User: The target is a bacterial HNH endonuclease, possibly just one domain of it: MIEHRGDIHHIFPRQYLKENGFSQSQYNQVANYVYVQQEINIKVGKRSPADYIGQIREQCQSGKLAFGGIDTLSDFEANLEANCIPGNIYEMTLKDYDEFLGVRRILMARKIKRYYQNL

The starting binder is a nanobody: QVQLQESGGGLVQAGGSLRLSCATSTHLFSFYNMAWFRQAPGKEREFVAVLSNIDDRTDYANSVKNRFTISRDNAKNTVYLQMNSLKPEDTAVYYCAADLGVLGVGEEEKYDNWGQGTQVTVSS

Computed backbone of the complex, before any changes:
């Protein structure tokens, strides 16, 4: 089980899901993890992905914030792609969590498959 | 895999309008980038329009820009192509395509899910 360490984060934040009735086994899913090489400077706490990721994107568009080394919109979109995060993450709240997990698993599996096909 | 079914094709006079629909078979519709491609007889399939699941950002082939509009209705799991000011050069089989990704692009090889196509014929 992976807890909140400097390098691994919950895409749907642990506190957000926990306070809305989700158990540890529900929010500690590999499909809900992302590796971040630098610390997140934005408070995510109880915020939905739409809320906190929307703030990150907005700051990248303005050129005023680097999130984990991401400081332009194009870099931000490339980071979403590299991390298999669906593009509609900006619209996701609690109701989207189960579908998000399913879609993310598909994207991760597809990336692994494409990697092997291109060896 | 998602199943895609196009409709709304037909015969129309130059200068006319048509609206194509593409119904999908997935409850995950909002997670897909949706695109339209077309293929005229004897030609390669070419990009027409894409609607990305990131901000519903759209992009169009230069040949259809300002005449065609892509849109979607998430409640109906359907994407549309409104085609105005049609020209004989727009005559083709139009295909709906879908891809799970971050940004929708006009690259045919990115799309794993395709409809069967609907014929649009524009008479002069």
């Amino acid at each position: 089980m992976i807890e909140h360490r400097g390098d691994i984060h919950h895409i749907f934040p642990r506190q957000y899901l926990k306070e809305n009735g989700f158990s540890q086994s529900q929010y500690n899913q590999v499909a809900n993890y992302v590796y971040v090489q630098q610390e997140i400077n934005i408070k995510v706490g109880k915020r939905s992905p739409a809320d906190y990721i929307g703030q990150i994107r907005e700051q990248c568009q303005s050129g005023k914030l680097a999130f984990g080394g991401i400081d332009t919109l194009s870099d931000f979109e490339a980071n979403l792609e590299a991390n298999c995060i669906p593009g509609n993450i900006y619209e996701m709240t609690l109701k989207d969590y189960d579908e998000f997990l399913g879609v993310r698993r598909i994207l991760m599996a597809r990336k692994i498959k494409r990697y092997y096909q291109n060896l | 895999q998602v199943q895609l079914q196009e409709s709304g094709g037909g015969l129309v006079q130059a200068g006319g309008s048509l609206r194509l629909s593409c119904a999908t078979s997935t409850h995950l519709f909002s997670f897909y980038n949706m695109a339209w491609f077309r293929q005229a007889p004897g030609k390669e399939r070419e990009f027409v329009a894409v609607l990305s699941n990131i901000d519903d950002r759209t992009d169009y082939a230069n040949s259809v820009k300002n005449r065609f509009t892509i849109s979607r209705d998430n409640a109906k799991n359907t994407v549309y192509l409104q085609m105005n000011s049609l020209k004989p050069e727009d005559t083709a089989v139009y295909y709906c395509a879908a891809d799970l990704g971050v940004l929708g692009v006009g690259e045919e090889e990115k799309y794993d899910n395709w409809g069967q196509g609907t014929q649009v014929t524009v008479s002069s």

Where do they meet?

Advisor: All structures and binding outcomes here are computed, not measured. Numbering runs sequentially along each chain, without an antibody scheme.

The site spans several target helices and a loop around residues 85 to 92. In the binder's CDR1, L28 rests on target E99 and V103, S30 hydrogen-bonds to N88, and F31 lies against P86, N88, M92, E99, F100 and V103. In CDR2, D55 and R57 form salt bridges with target R57 and E77, respectively. In CDR3, L100 meets target V103, I106 and L107, V102 meets L80 and E81, and D99 and D112 pair with R110 and R114.

User: Is the binder with F31→K predicted to be weaker or stronger?

Advisor: Much weaker, with no reliable pose. Lysine puts a flexible, charged chain where a ring sat among target P86, M92, F100 and V103, which probably suits those nonpolar neighbors poorly. The starting design remains the running best.

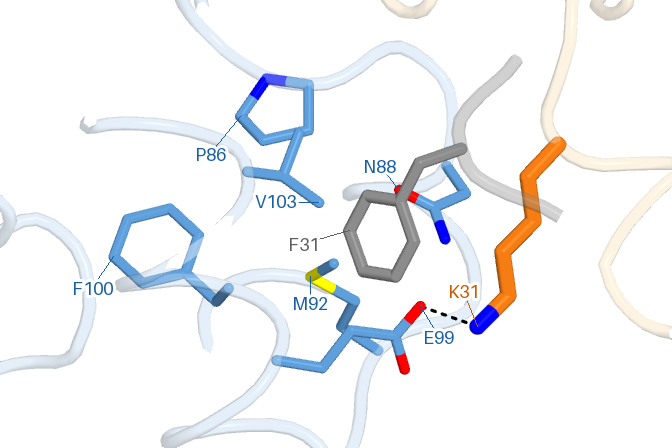
F31→K beside target P86, M92, F100 and V103, with the old side chain gray, the new one orange and target residues blue. Each close-up shows one of several predicted models, with close polar atoms joined by dashes; only those that persist from model to model count as bonds in the text.

User: What is the expected affinity change for H27→K/L28→H/F31→H/K110→W?

Advisor: A large decrease, and no pose can be trusted. Binder H27, L28 and F31 all touched target E99, while K110 only grazed R114. Making CDR1 more polar may spoil its packing, but no single substitution can be blamed.

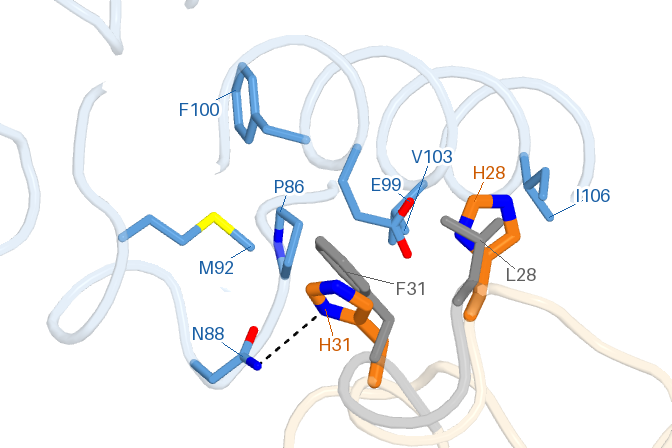
F31→H and L28→H near target M92, E99, F100 and V103.

User: What happens to binding in the F31→A/N53→Y/L100→R/G101→F variant?

Advisor: It likely falls sharply, again without a credible pose. Alanine removes the binder's F31 ring, and arginine brings charge to L100's nonpolar contacts, near target R110. Binder positions 53 and 101, both beside target G87, also gain bulk. Any of these could contribute.

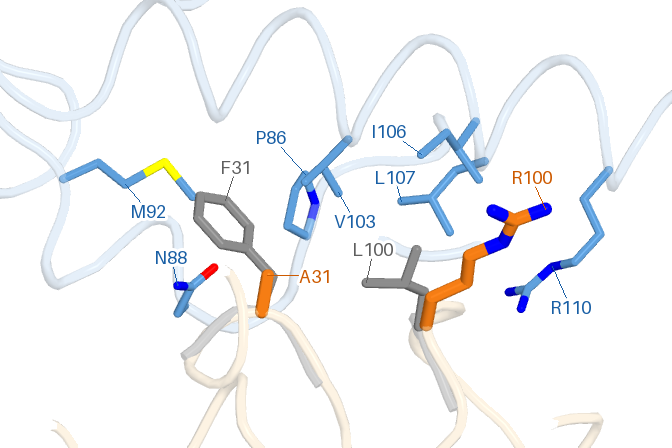
L100→R and F31→A laid onto the earlier pose, with target P86, M92, V103, L107 and R110.

User: Does D55→Y improve complementarity with the target?

Advisor: Yes, predicted binding improves. The salt bridge to target R57 gives way to tyrosine packing against R57 and Y90, plus a backbone hydrogen bond to Y90. A broad ring plausibly covers those side chains better than a short acid does.

Elsewhere, binder S30 gains a hydrogen bond to target N88, while H27 and I54 loosen from E99 and Y90, respectively. This becomes the running best, so Y55 carries forward.

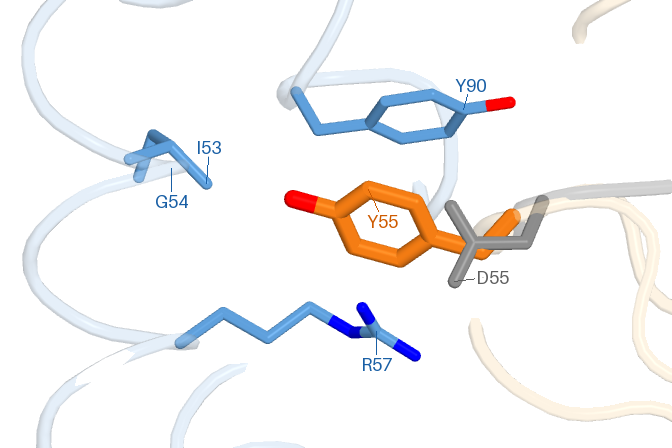
D55→Y with target R57 and Y90.

User: Weaker or stronger with S30→D?

Advisor: Weaker, by prediction. Serine hydrogen-bonded to target N88, whereas aspartate hardly reaches it. Binder I54 regains target Y90, but F31 loses F100, N53 loses G87, and L100 loses its backbone bond to R110. A small, neutral side chain seems to seat the binder better, so S30 stays.

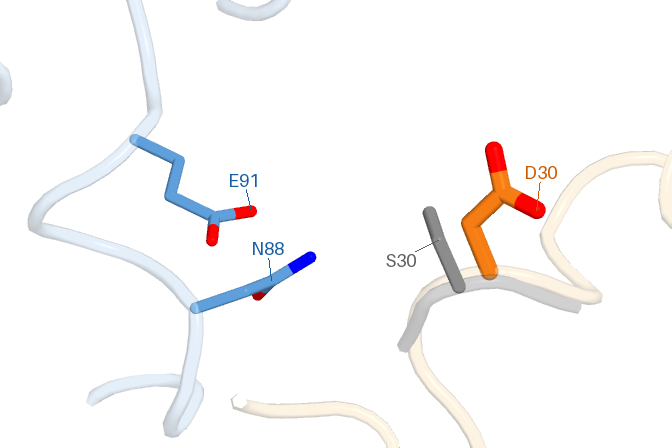
S30→D near target N88 and E91.

User: How is affinity expected to change with F31→H/Y55→R/D99→N/D112→E?

Advisor: It drops steeply, and the binder adopts a different pose. H31 hydrogen-bonds to target E99 and lies against G102 and I106, away from the phenylalanine's niche. R55 pairs with target D96 instead of covering R57 and Y90. N99 loses the salt bridge to target R110, and position 112 has no stable contact before or after. The new polar contacts apparently cannot repay these combined losses.

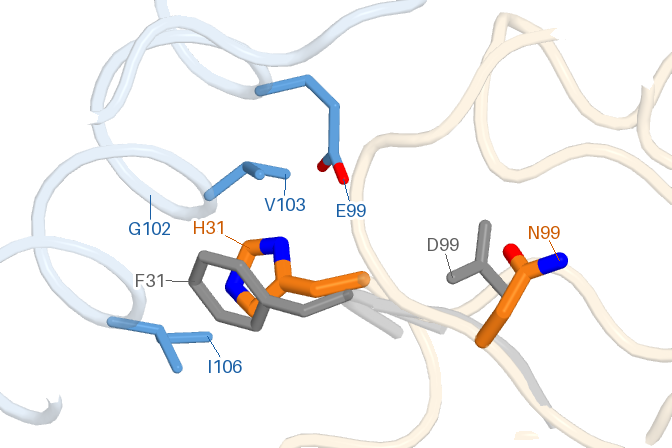
F31→H and D99→N, with the old binder laid onto the new pose, near target E99, G102, V103 and I106.

User: What happens to binding with K110→G?

Advisor: It likely stays put. This CDR3 lysine only brushed target R114, and glycine makes no lasting contact, so there seems little to lose. The running best keeps K110.

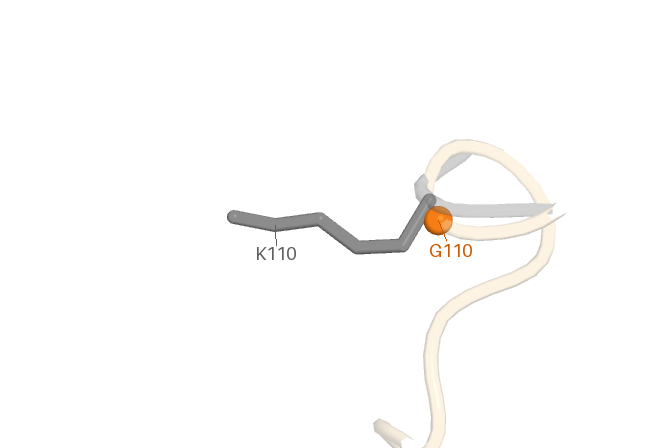
K110→G, with no target residue close enough to be drawn.

User: Does L28→F/N53→Y/Y55→E/L100→F make a better fit?

Advisor: No, predicted binding is far worse. Binder F28 and F100 touch more of the target helix carrying V103 and I106, and Y53 hydrogen-bonds to the G87 backbone. E55 pairs with target R57 and bonds to Y90, but sits near the like-charged E91.

Meanwhile, binder S30 loses its bonds to target N88, F31 loses P86, and the two R57 residues approach each other. Added bulk may displace CDR1, though the lost ring at 55 could also matter.

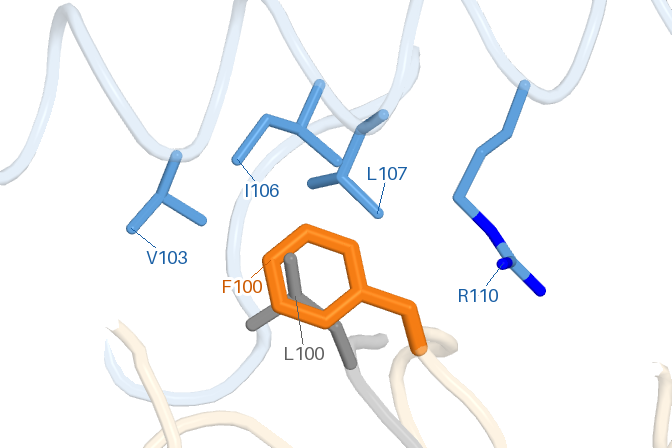
L100→F against target V103, I106, L107 and R110.

User: Is the prediction weaker or stronger for Y55→G?

Advisor: Weaker. Glycine keeps the backbone hydrogen bond to target Y90 but has no side chain to cover R57 and Y90. Binder I54 picks up Y90, and S30 loses a bond to N88. This suggests that tyrosine's benefit depends on its side chain.

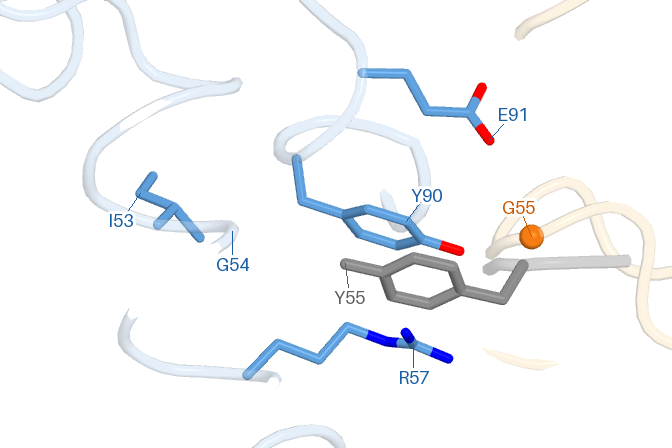
Y55→G with target R57, Y90 and E91.

User: What affinity change is expected for Y55→F?

Advisor: None to speak of. Phenylalanine still lies against target R57 and Y90 and also reaches L73 and F76, although the backbone bond goes. Taken with the glycine result, this points to the ring as the useful part and the hydroxyl as dispensable. Y55 stays in the running best.

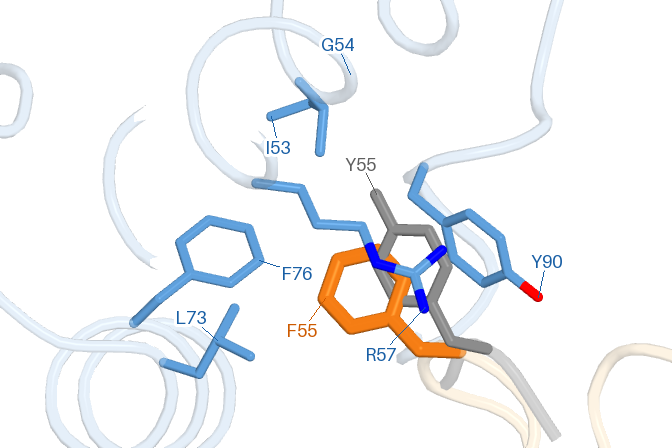
Y55→F among target R57, L73, F76 and Y90.

User: What becomes of binding with F31→H/I54→Y/Y55→P/V102→M?

Advisor: It likely goes down a long way. H31 hydrogen-bonds to target N88 and E99 but gives up P86, M92 and F100. Y54 shifts from target F76, E77 and G87 to N88, Y90 and E91, while P55 scarcely touches R57. Binder S30 and L100 lose their hydrogen bonds too.

M102 does extend to target E77 and Y90 and adds a backbone bond to E81, but any benefit is hidden in the group's result.

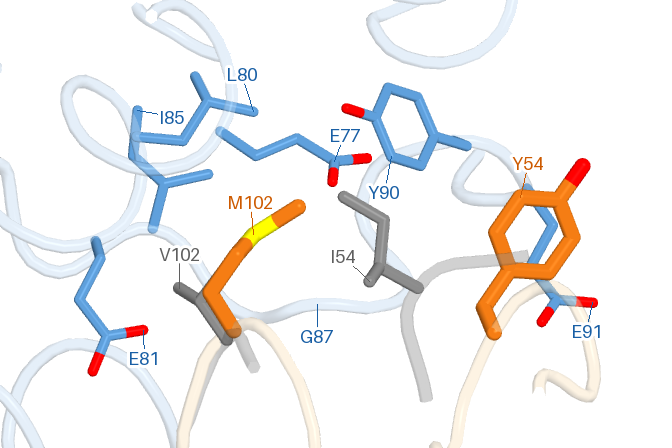
V102→M and I54→Y near target E77, L80, E81, G87 and Y90.

User: Does D56→V improve the interface?

Advisor: No, modelled binding worsens. This CDR2 aspartate only skimmed target Y90, and valine has no consistent contact, so the contacts do not explain the loss. D56 stays.

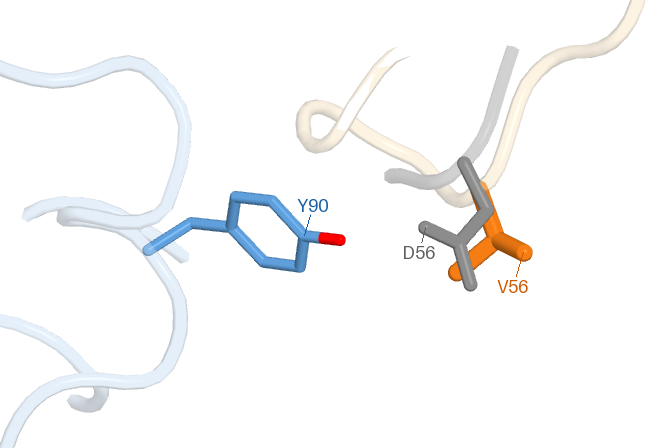
D56→V near target Y90.

User: Weaker or stronger with F31→L?

Advisor: Predicted to be much weaker, with no dependable pose. Leucine is nonpolar, so hydrophobicity alone seems insufficient between target P86, M92, F100 and V103. The size and flat shape of phenylalanine probably matter, which fits the other replacements at binder position 31.

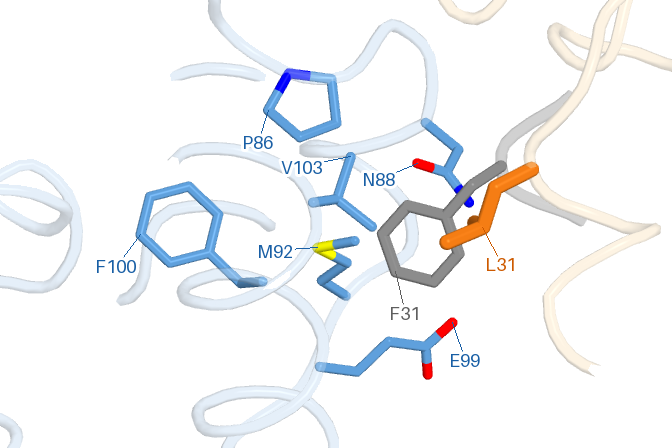
F31→L with target P86, N88, M92, F100 and V103.

User: What is the expected affinity change for H27→F/Y55→I/D56→N/L103→V?

Advisor: A large decrease. Binder F27 and V103 make firmer contact with target E99 and E77, respectively. I55 still touches target R57 and Y90 but lacks the ring and backbone bond, and N56 loses the faint touch on Y90. The CDR2 substitutions are plausible suspects, but these modest contact changes hardly account for so large a drop.

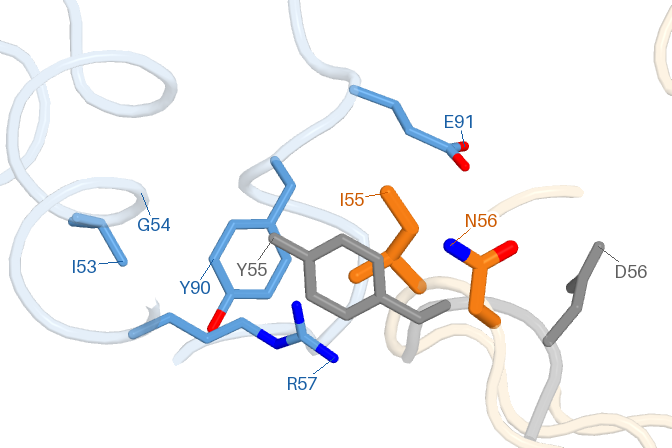
Y55→I and D56→N near target R57, Y90 and E91.

User: What happens to binding with R57→L/V102→I/L103→T/G106→R?

Advisor: It likely goes up. I102 keeps valine's contacts with target L80, E81 and G87, adds E77, and makes a backbone hydrogen bond to E81. Where leucine had only glancing contact, T103 rests on target A78 and E81 and hydrogen-bonds to E81 through both backbone and side chain. L57 gives up the salt bridge to target E77, and neither it nor R106 holds a steady contact.

Binder N53 and Y55 gain backbone bonds to target N88 and E91, and I54 regains Y90, while S30 and L100 each lose a hydrogen bond. The closer fit around target E81 may explain the gain, though no substitution is isolated. This becomes the running best.

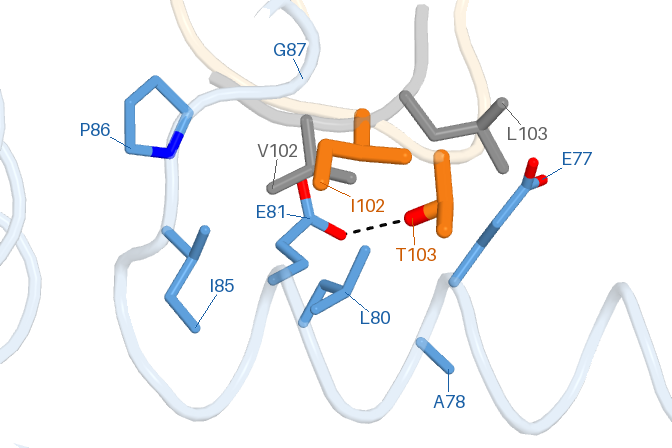
V102→I and L103→T against target E77, A78, L80, E81 and G87.

User: Which design is best overall?

Advisor: The one carrying D55→Y/R57→L/V102→I/L103→T/G106→R. It is predicted to bind far better than the start, with moderate confidence in its modelled interface.

Its sequence is: QVQLQESGGGLVQAGGSLRLSCATSTHLFSFYNMAWFRQAPGKEREFVAVLSNIYDLTDYANSVKNRFTISRDNAKNTVYLQMNSLKPEDTAVYYCAADLGITGVREEEKYDNWGQGTQVTVSS

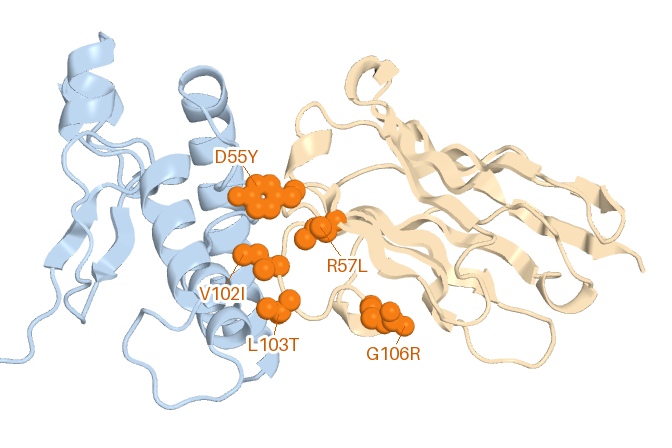
The whole final complex, with the target pale blue, the binder pale orange and side chains that differ from the start as orange spheres.

User: So what does this target want from a binder?

Advisor: The predictions favor phenylalanine at binder position 31, against target P86, M92, F100 and V103, and an aromatic ring at 55, beside target Y90. They also favor serine at 30, next to target N88, and aspartate at 56 for reasons that remain unclear.

With evidence only from grouped substitutions, they favor a nonpolar side chain at 102 against target L80 and a small hydrogen-bond donor at 103 facing E81. The best design also retains L28 and L100 on the helix carrying target V103, and D99 opposite target R110.

They argue against lysine or even leucine at 31, aspartate at 30, glycine at 55 and valine at 56, and against accepting new contacts elsewhere at the cost of the rings at 31 and 55.